Mutations in a minibinder against RimM

The target is the bacterial ribosome maturation factor RimM: MTGLRQQGEADSAGVPLVPTESRQLLVGRILRAHGLKGEVVVDLLSSEPEVRLAAGAELETAKGALRVGSSRPFQQKWLVVFAGVGTREAAEALKGTELRAEPIDDPDALWVHDLVGAVVVETDGTARGVVREVLPNPAADLLELDGGALVPVNFVVGWEGDGDDRRLVIDPPAGLFDL

The starting binder has 76 residues: MEYFIINKVKGYLLANPNADPETLKIILEIVGEDIRKRFPDLSEKEYLKAKKRAFAIILALHEILFKGDPWRFLKY

Structure prediction before any mutation:
Amino acid sequence: MTGLRQQGEADSAGVPLVPTESRQLLVGRILRAHGLKGEVVVDLLSSEPEVRLAAGAELETAKGALRVGSSRPFQQKWLVVFAGVGTREAAEALKGTELRAEPIDDPDALWVHDLVGAVVVETDGTARGVVREVLPNPAADLLELDGGALVPVNFVVGWEGDGDDRRLVIDPPAGLFDL
Amino acid sequence: MEYFIINKVKGYLLANPNADPETLKIILEIVGEDIRKRFPDLSEKEYLKAKKRAFAIILALHEILFKGDPWRFLKY
């Protein structure tokens, strides 16, 4: 699947989830320095710490990339040592820094122009409607179906079938269509 | 309105990390009350639309925060 990632519109708060110049997600924030050896407390906005905070992982910031040296859980957050950040003073300078990373890529990229008009079915074949519009949303973009249902794009499994007969397959949690 | 809903939902979900479907519906009702307080001039139709959007956000963030991180981004 060939995919050019398109930068979308800014969100309602003016902070883009996918910046116009890059396809980087906000995955966390440095809250404060911890201790004297350059550790920082990171509030991670991802459930994949084994990817995002692995030794050697690079996280982008407004001032350039930071490379993770080590990380460990700390209460409901993470203690992280970044390469080159070995003093409390250097760690304090990072307070408030937003951490960004590339999406965990899905090789079956979803194109907006293909989604509008698509027939939507659940994995068991249940028909759920036709995509009328794609609504940008900071948490997850939403597929608006012709009946008014809103399906977060996270729940799209992929395409099934060929050509004009293909269907967009979704696997949402129970209750999504009960409203 | 979107960031208001997202911030409220994230807070409630983090406070309930083992939320079951019934708890998610309770969170929706609480968020609905938050929406009414913050946006008191919404018509009933507008309120129900916001609440439908809030539930989609609850379900998406529940997955993102606790069950996996397959962020999907649409290409234009």

The binder's third helix lies across a largely nonpolar target surface that includes Leu150, Pro152, Phe155 and Leu179. Its first helix meets the target's Asn137–Ala139 loop, and its tail reaches target Leu110 and Val112. Every structure and every effect on binding here is computed, with no experiment behind it. Mutations are always in the binder, and each design is compared with the parent sequence, the best so far.

1. Before I order Tyr3→Met/Lys75→Thr, does it hurt binding? No, it is predicted to be essentially neutral, and the parent sequence stays. In the first helix, methionine rests on target Pro138 as tyrosine does. The pose shifts and the tail's Thr75 loses target Ala109, but it keeps target Trp111 and the backbone hydrogen bonds to Leu110 and Val112, which need no particular side chain.

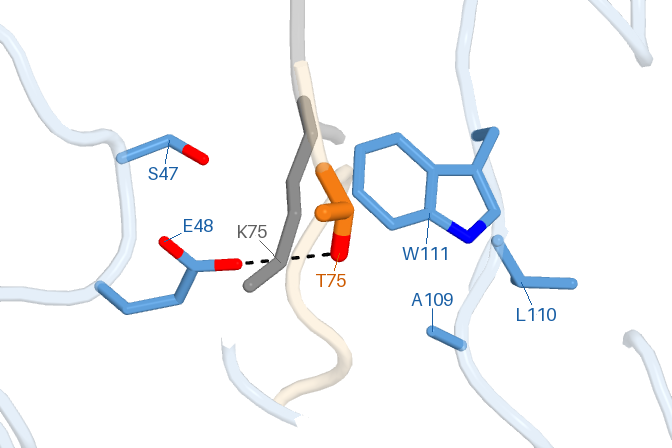
Lys75→Thr beside target Ala109, Leu110 and Trp111, with the old side chain gray, the new one orange and target residues blue. These views use one predicted model apiece and draw its polar contacts as dashes; the text counts only contacts that most of the models share.

2. What is the verdict on Ile6→Phe? Neutral, by prediction, so it is not kept. Either side chain reaches from the first helix to target Pro138 and Ala139. As the pose shifts, binder Arg53 replaces Glu2 in hydrogen bonding to target Asn137, so gains and losses may cancel.

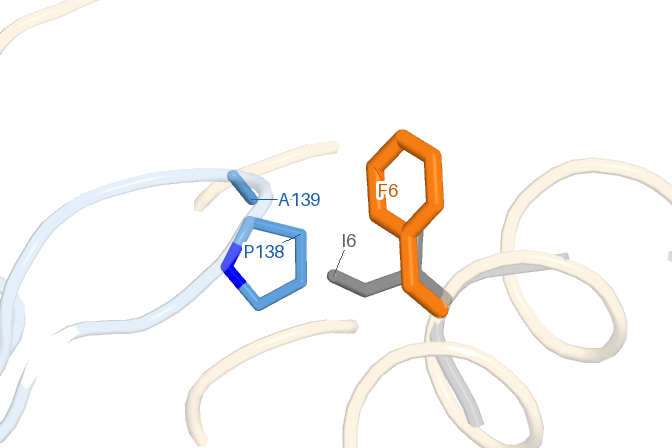
Ile6→Phe beside target Pro138 and Ala139.

3. Does Asp69→Met make a better or a worse binder? A far better one in the model, and it becomes the parent sequence. The tail's aspartate has no steady partner, whereas methionine lies against target Asn154 and Phe155. The binder resettles, and its Pro70 backbone hydrogen bonds to target Asn154. A flexible, nonpolar side chain probably suits the aromatic ring much better than a carboxylate, which is costly to strip of water.

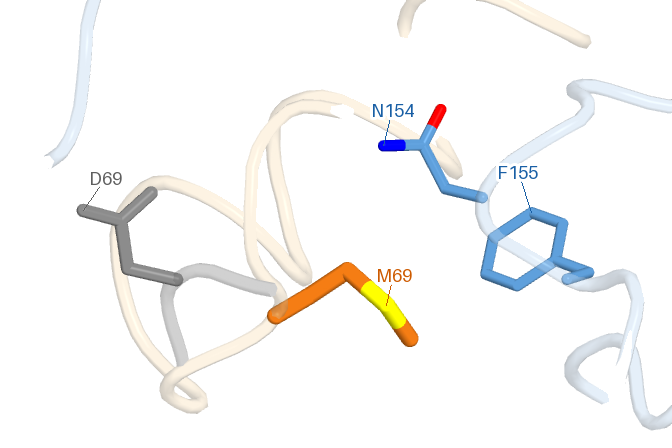
Asp69→Met with target Asn154 and Phe155.

4. Would Ile6→Phe outcompete this new parent sequence? No, it is expected to lose, and is dropped. Phe6 still touches target Pro138 and Ala139, while binder Glu2 and Lys52 lose hydrogen bonds to target Asn137 and Gly148, and binder Arg53 gains one. Since the same mutation is neutral in design 2, its cost seems to depend on the surrounding interface.

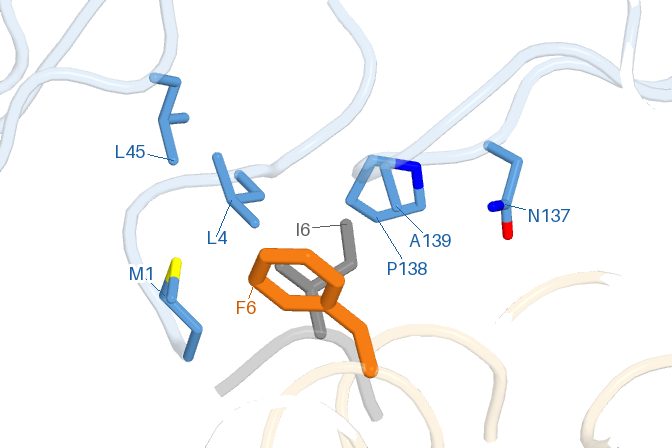
Ile6→Phe near target Leu45, Asn137, Pro138 and Ala139.

5. Does Lys10→Trp/Trp71→Ile hurt binding? Yes, predicted binding suffers, and the parent sequence stands. In the first helix, Lys10 forms a salt bridge with target Asp43 and touches Leu45, while tryptophan finds no lasting contact. In the tail, Trp71 meets target Leu45, Ser46 and Ala139, but isoleucine only grazes Asn154 in a shifted pose. Either loss could be responsible.

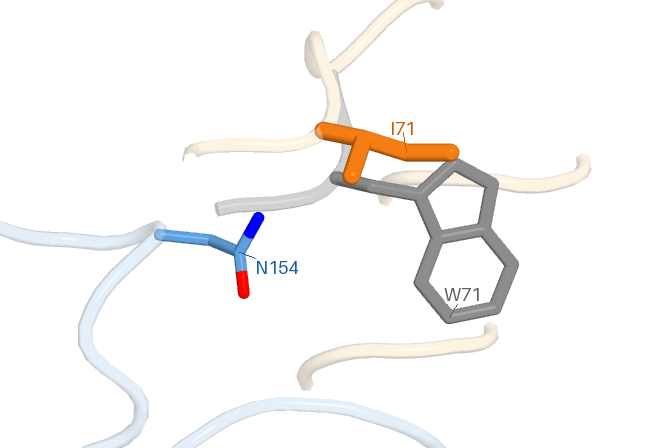
Trp71→Ile near target Asn154.

6. Your verdict on Lys49→Arg/Phe55→Asn? Beneficial, as computed, and both third-helix mutations are carried forward. Neither residue at position 49 holds a steady contact here. Asn55 keeps phenylalanine's contact with target Leu179 and adds a hydrogen bond to the backbone of target Gly175. Pairing an amide with that backbone plausibly explains the gain, although neither mutation is tested alone.

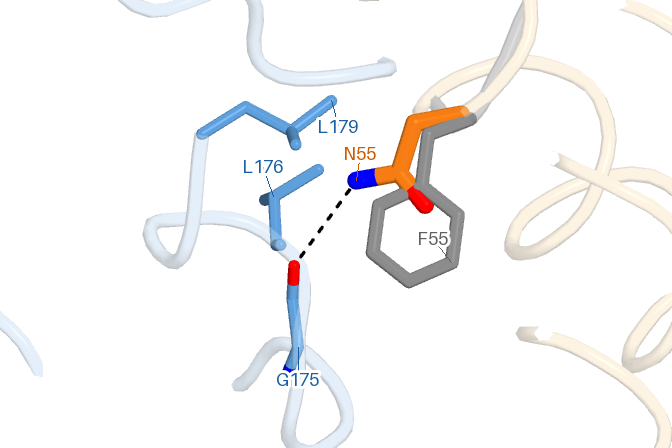
Phe55→Asn with target Gly175, Leu176 and Leu179.

7. Is the binder better or worse with Ile6→Val/Phe73→Arg? Neither; predicted binding stays comparable, and the parent sequence is unchanged. Valine, branched like isoleucine, still covers target Pro138 and Ala139. Tail position 73 has no settled partner before or after, which may explain why it accepts a charge.

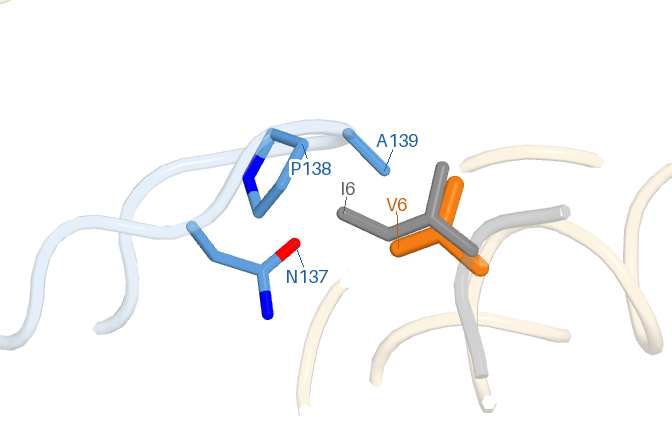
Ile6→Val beside target Asn137, Pro138 and Ala139.

8. Would Ile64→Asn/Leu74→Val beat the parent sequence to the target? No, the model has it losing, so we leave it. Asn64 gives up the third helix isoleucine's faint contacts with target Ala139 and Asn154, and binder Ile57 also leaves Ala139. Yet the tail's Val74 keeps leucine's target partners, Leu110, Val112, Asp141 and Val153, and even adds contacts. The contacts do not clearly explain this result.

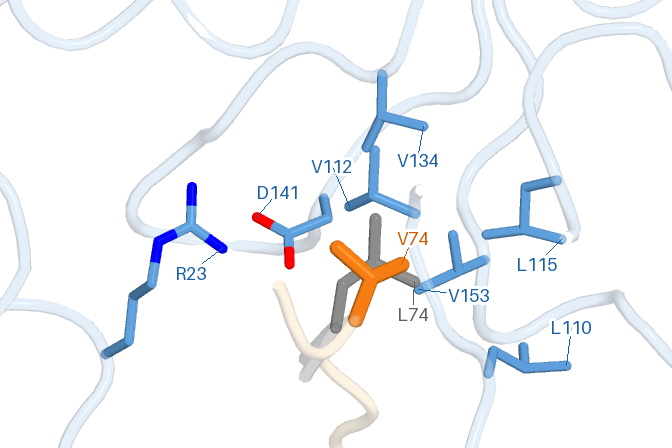
Leu74→Val among target Leu110, Val112, Leu115, Val134, Asp141 and Val153.

9. If I order Lys75→Ile, do I sacrifice binding? No, the computed effect is essentially neutral, and lysine stays. Isoleucine forfeits a salt bridge with target Glu48 but retains the contacts with target Ala109 and Trp111 and the backbone bonds to Leu110 and Val112. As with threonine, the backbone pairing appears to matter more than the charge.

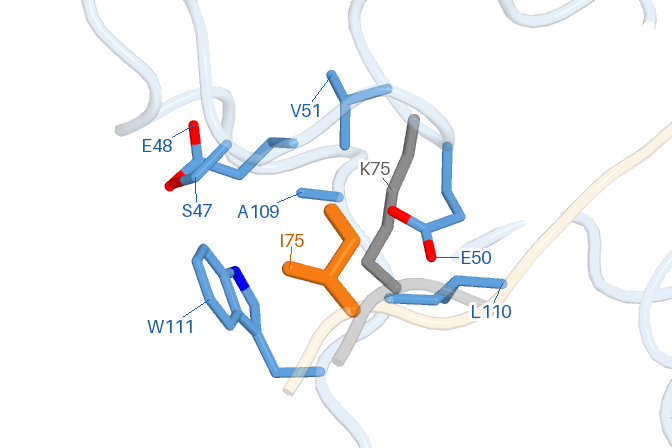
Lys75→Ile near target Glu48, Ala109, Leu110 and Trp111.

10. How do we judge Ala56→Arg/Leu59→Lys? Severely detrimental, by prediction, and it is discarded. In the parent sequence's third helix, Ala56 sits against target Pro152, and Leu59 against target Phe155, Pro173 and Leu176. The variant cannot be placed reliably, so its contacts are unknown. Long, charged side chains presumably fit this nonpolar surface poorly, though we cannot divide the blame.

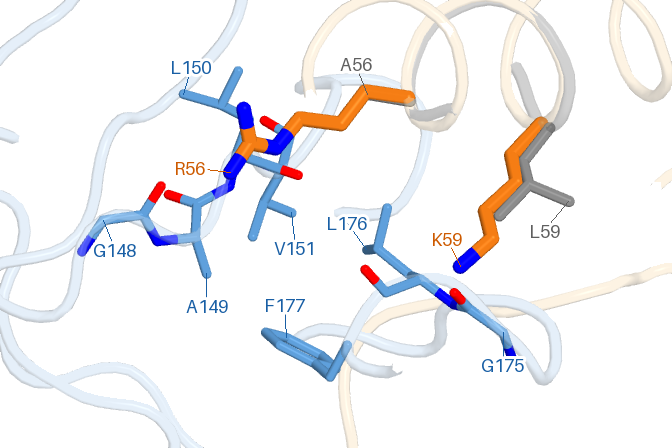
Ala56→Arg/Leu59→Lys near target Leu150, Val151, Gly175 and Leu176.

11. Could you assess whether Leu61→Ile/Arg72→Val gives a better or a worse binder? A worse one, as modelled, so neither is kept. Position 61, in the third helix, touches target Ala139 either way. The tail's Arg72 hydrogen bonds to the backbones of target Asp108 and Val156 and leans on Leu110, whereas valine reaches only target Val153 and Asn154. Those missing bonds are the likelier cause.

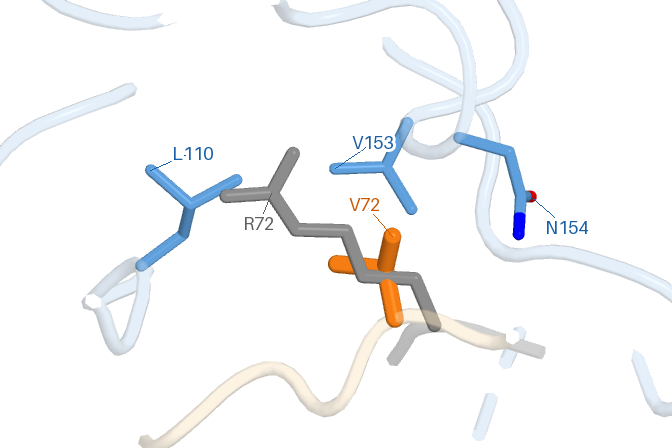
Arg72→Val with target Leu110, Val153 and Asn154.

12. Would Lys51→Tyr/Ala56→Glu outcompete the parent sequence? No, it is predicted to lose badly, and is set aside. In the third helix, Lys51 only brushes target Leu179, while Ala56 nestles against target Pro152. No trustworthy bound arrangement emerges for the variant. Both designs that put a large, charged residue at position 56 fare this way, suggesting little room there, though each carries a second mutation.

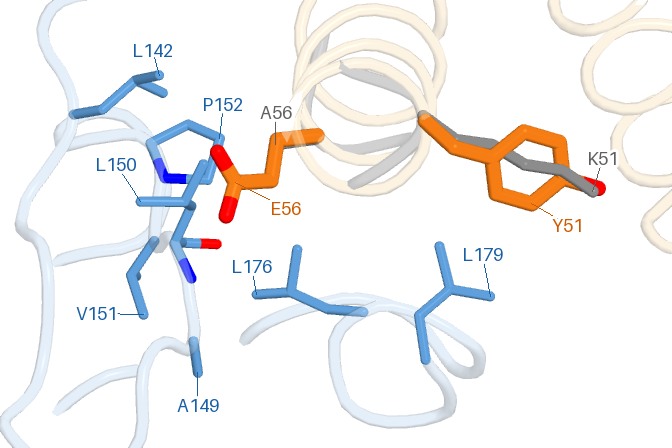
Lys51→Tyr/Ala56→Glu near target Leu142, Leu150, Pro152 and Leu179.

13. Before Arg53→Ile/Ile57→Asp goes on the order sheet, does it harm binding? No, it is predicted to help, and both third-helix mutations join the parent sequence. Position 53 only skims target Asn137, Leu142 and Leu150 in either form. Asp57 keeps the contact with target Ala139 and adds a hydrogen bond to Asn137, whose amide suits a carboxylate. Binder Arg49 also gains a salt bridge with target Glu144. These polar links may supply the benefit, but neither mutation can claim it alone.

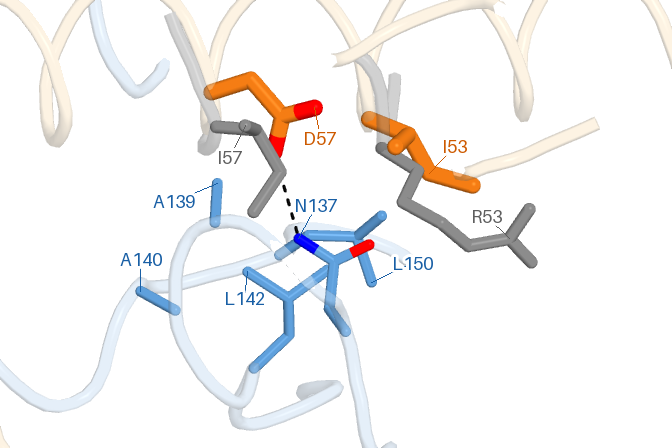
Arg53→Ile/Ile57→Asp with target Asn137, Ala139, Leu142 and Leu150.

14. And the verdict on Tyr3→Val/Arg72→Glu? Detrimental, in the prediction, so the parent sequence holds. The smaller Val3 scarcely reaches target Pro138. Glu72 retains only target Asn154 and cannot donate arginine's hydrogen bonds to the Asp108 and Val156 backbones. New contacts between binder Tyr76 and target Arg5, Gln6 and Gln7 apparently do not compensate.

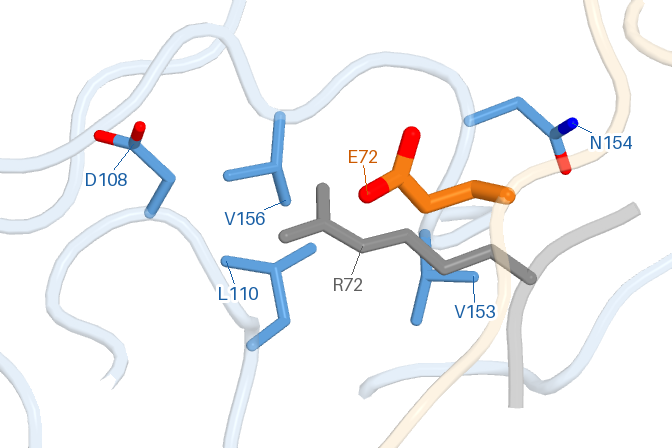
Arg72→Glu near target Asp108, Leu110, Asn154 and Val156.

15. Does Tyr3→Phe/Arg72→Pro leave us a better or a worse binder? A worse one, by computation, and it is not adopted. Phe3 preserves the ring's contact with target Pro138. Pro72 touches target Val153 and Asn154 but loses Leu110 and the bonds to Asp108 and Val156, while binder Pro70 loses its backbone bond to target Asn154. Every design replacing Arg72 falls behind, which implicates the arginine without isolating it.

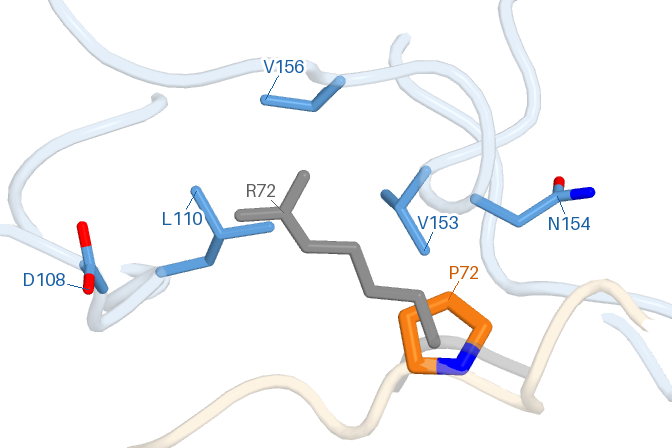
Arg72→Pro near target Asp108, Val153, Asn154 and Val156.

The best overall is design 13, which carries Lys49→Arg/Arg53→Ile/Phe55→Asn/Ile57→Asp/Asp69→Met and is predicted, in a confidently modelled complex, to bind far better than the start.

Its sequence is: MEYFIINKVKGYLLANPNADPETLKIILEIVGEDIRKRFPDLSEKEYLRAKKIANADILALHEILFKGMPWRFLKY

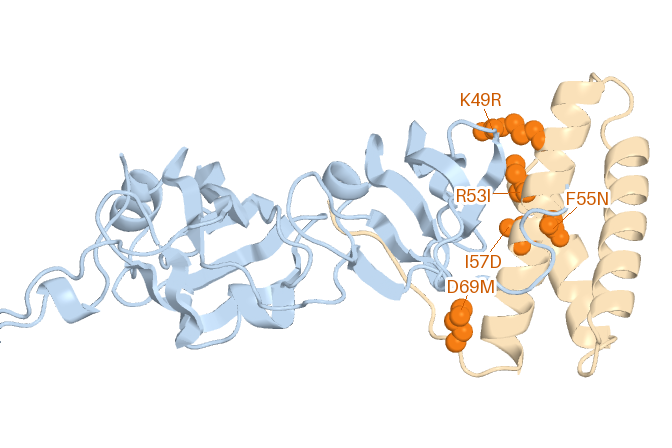
The final complex, with the target pale blue, the binder pale orange and side chains that differ from the start as orange spheres.

So what does RimM want from a binder? The predictions favor a nonpolar center on the third helix, with small Ala56 and Ala60 against target Pro152 and Leu59 against target Phe155, Pro173 and Leu176. Methionine at position 69 extends the cover over target Phe155 and is the clearest single gain. Around that center they favor matched polar partners: Asn55 for the target's Gly175 backbone, Asp57 for target Asn137 and Arg49 for target Glu144.

In the tail, they favor arginine at position 72 to reach the target's backbone, leucine at 74 among nonpolar target residues, and backbone pairing at 75, where the side chain can vary. They caution against large or charged residues at 56, a charge at 59, phenylalanine at 6, and replacing Arg72 or the Lys10/Trp71 and Ile64/Leu74 pairs, although most of these cautions rest on mutations made together.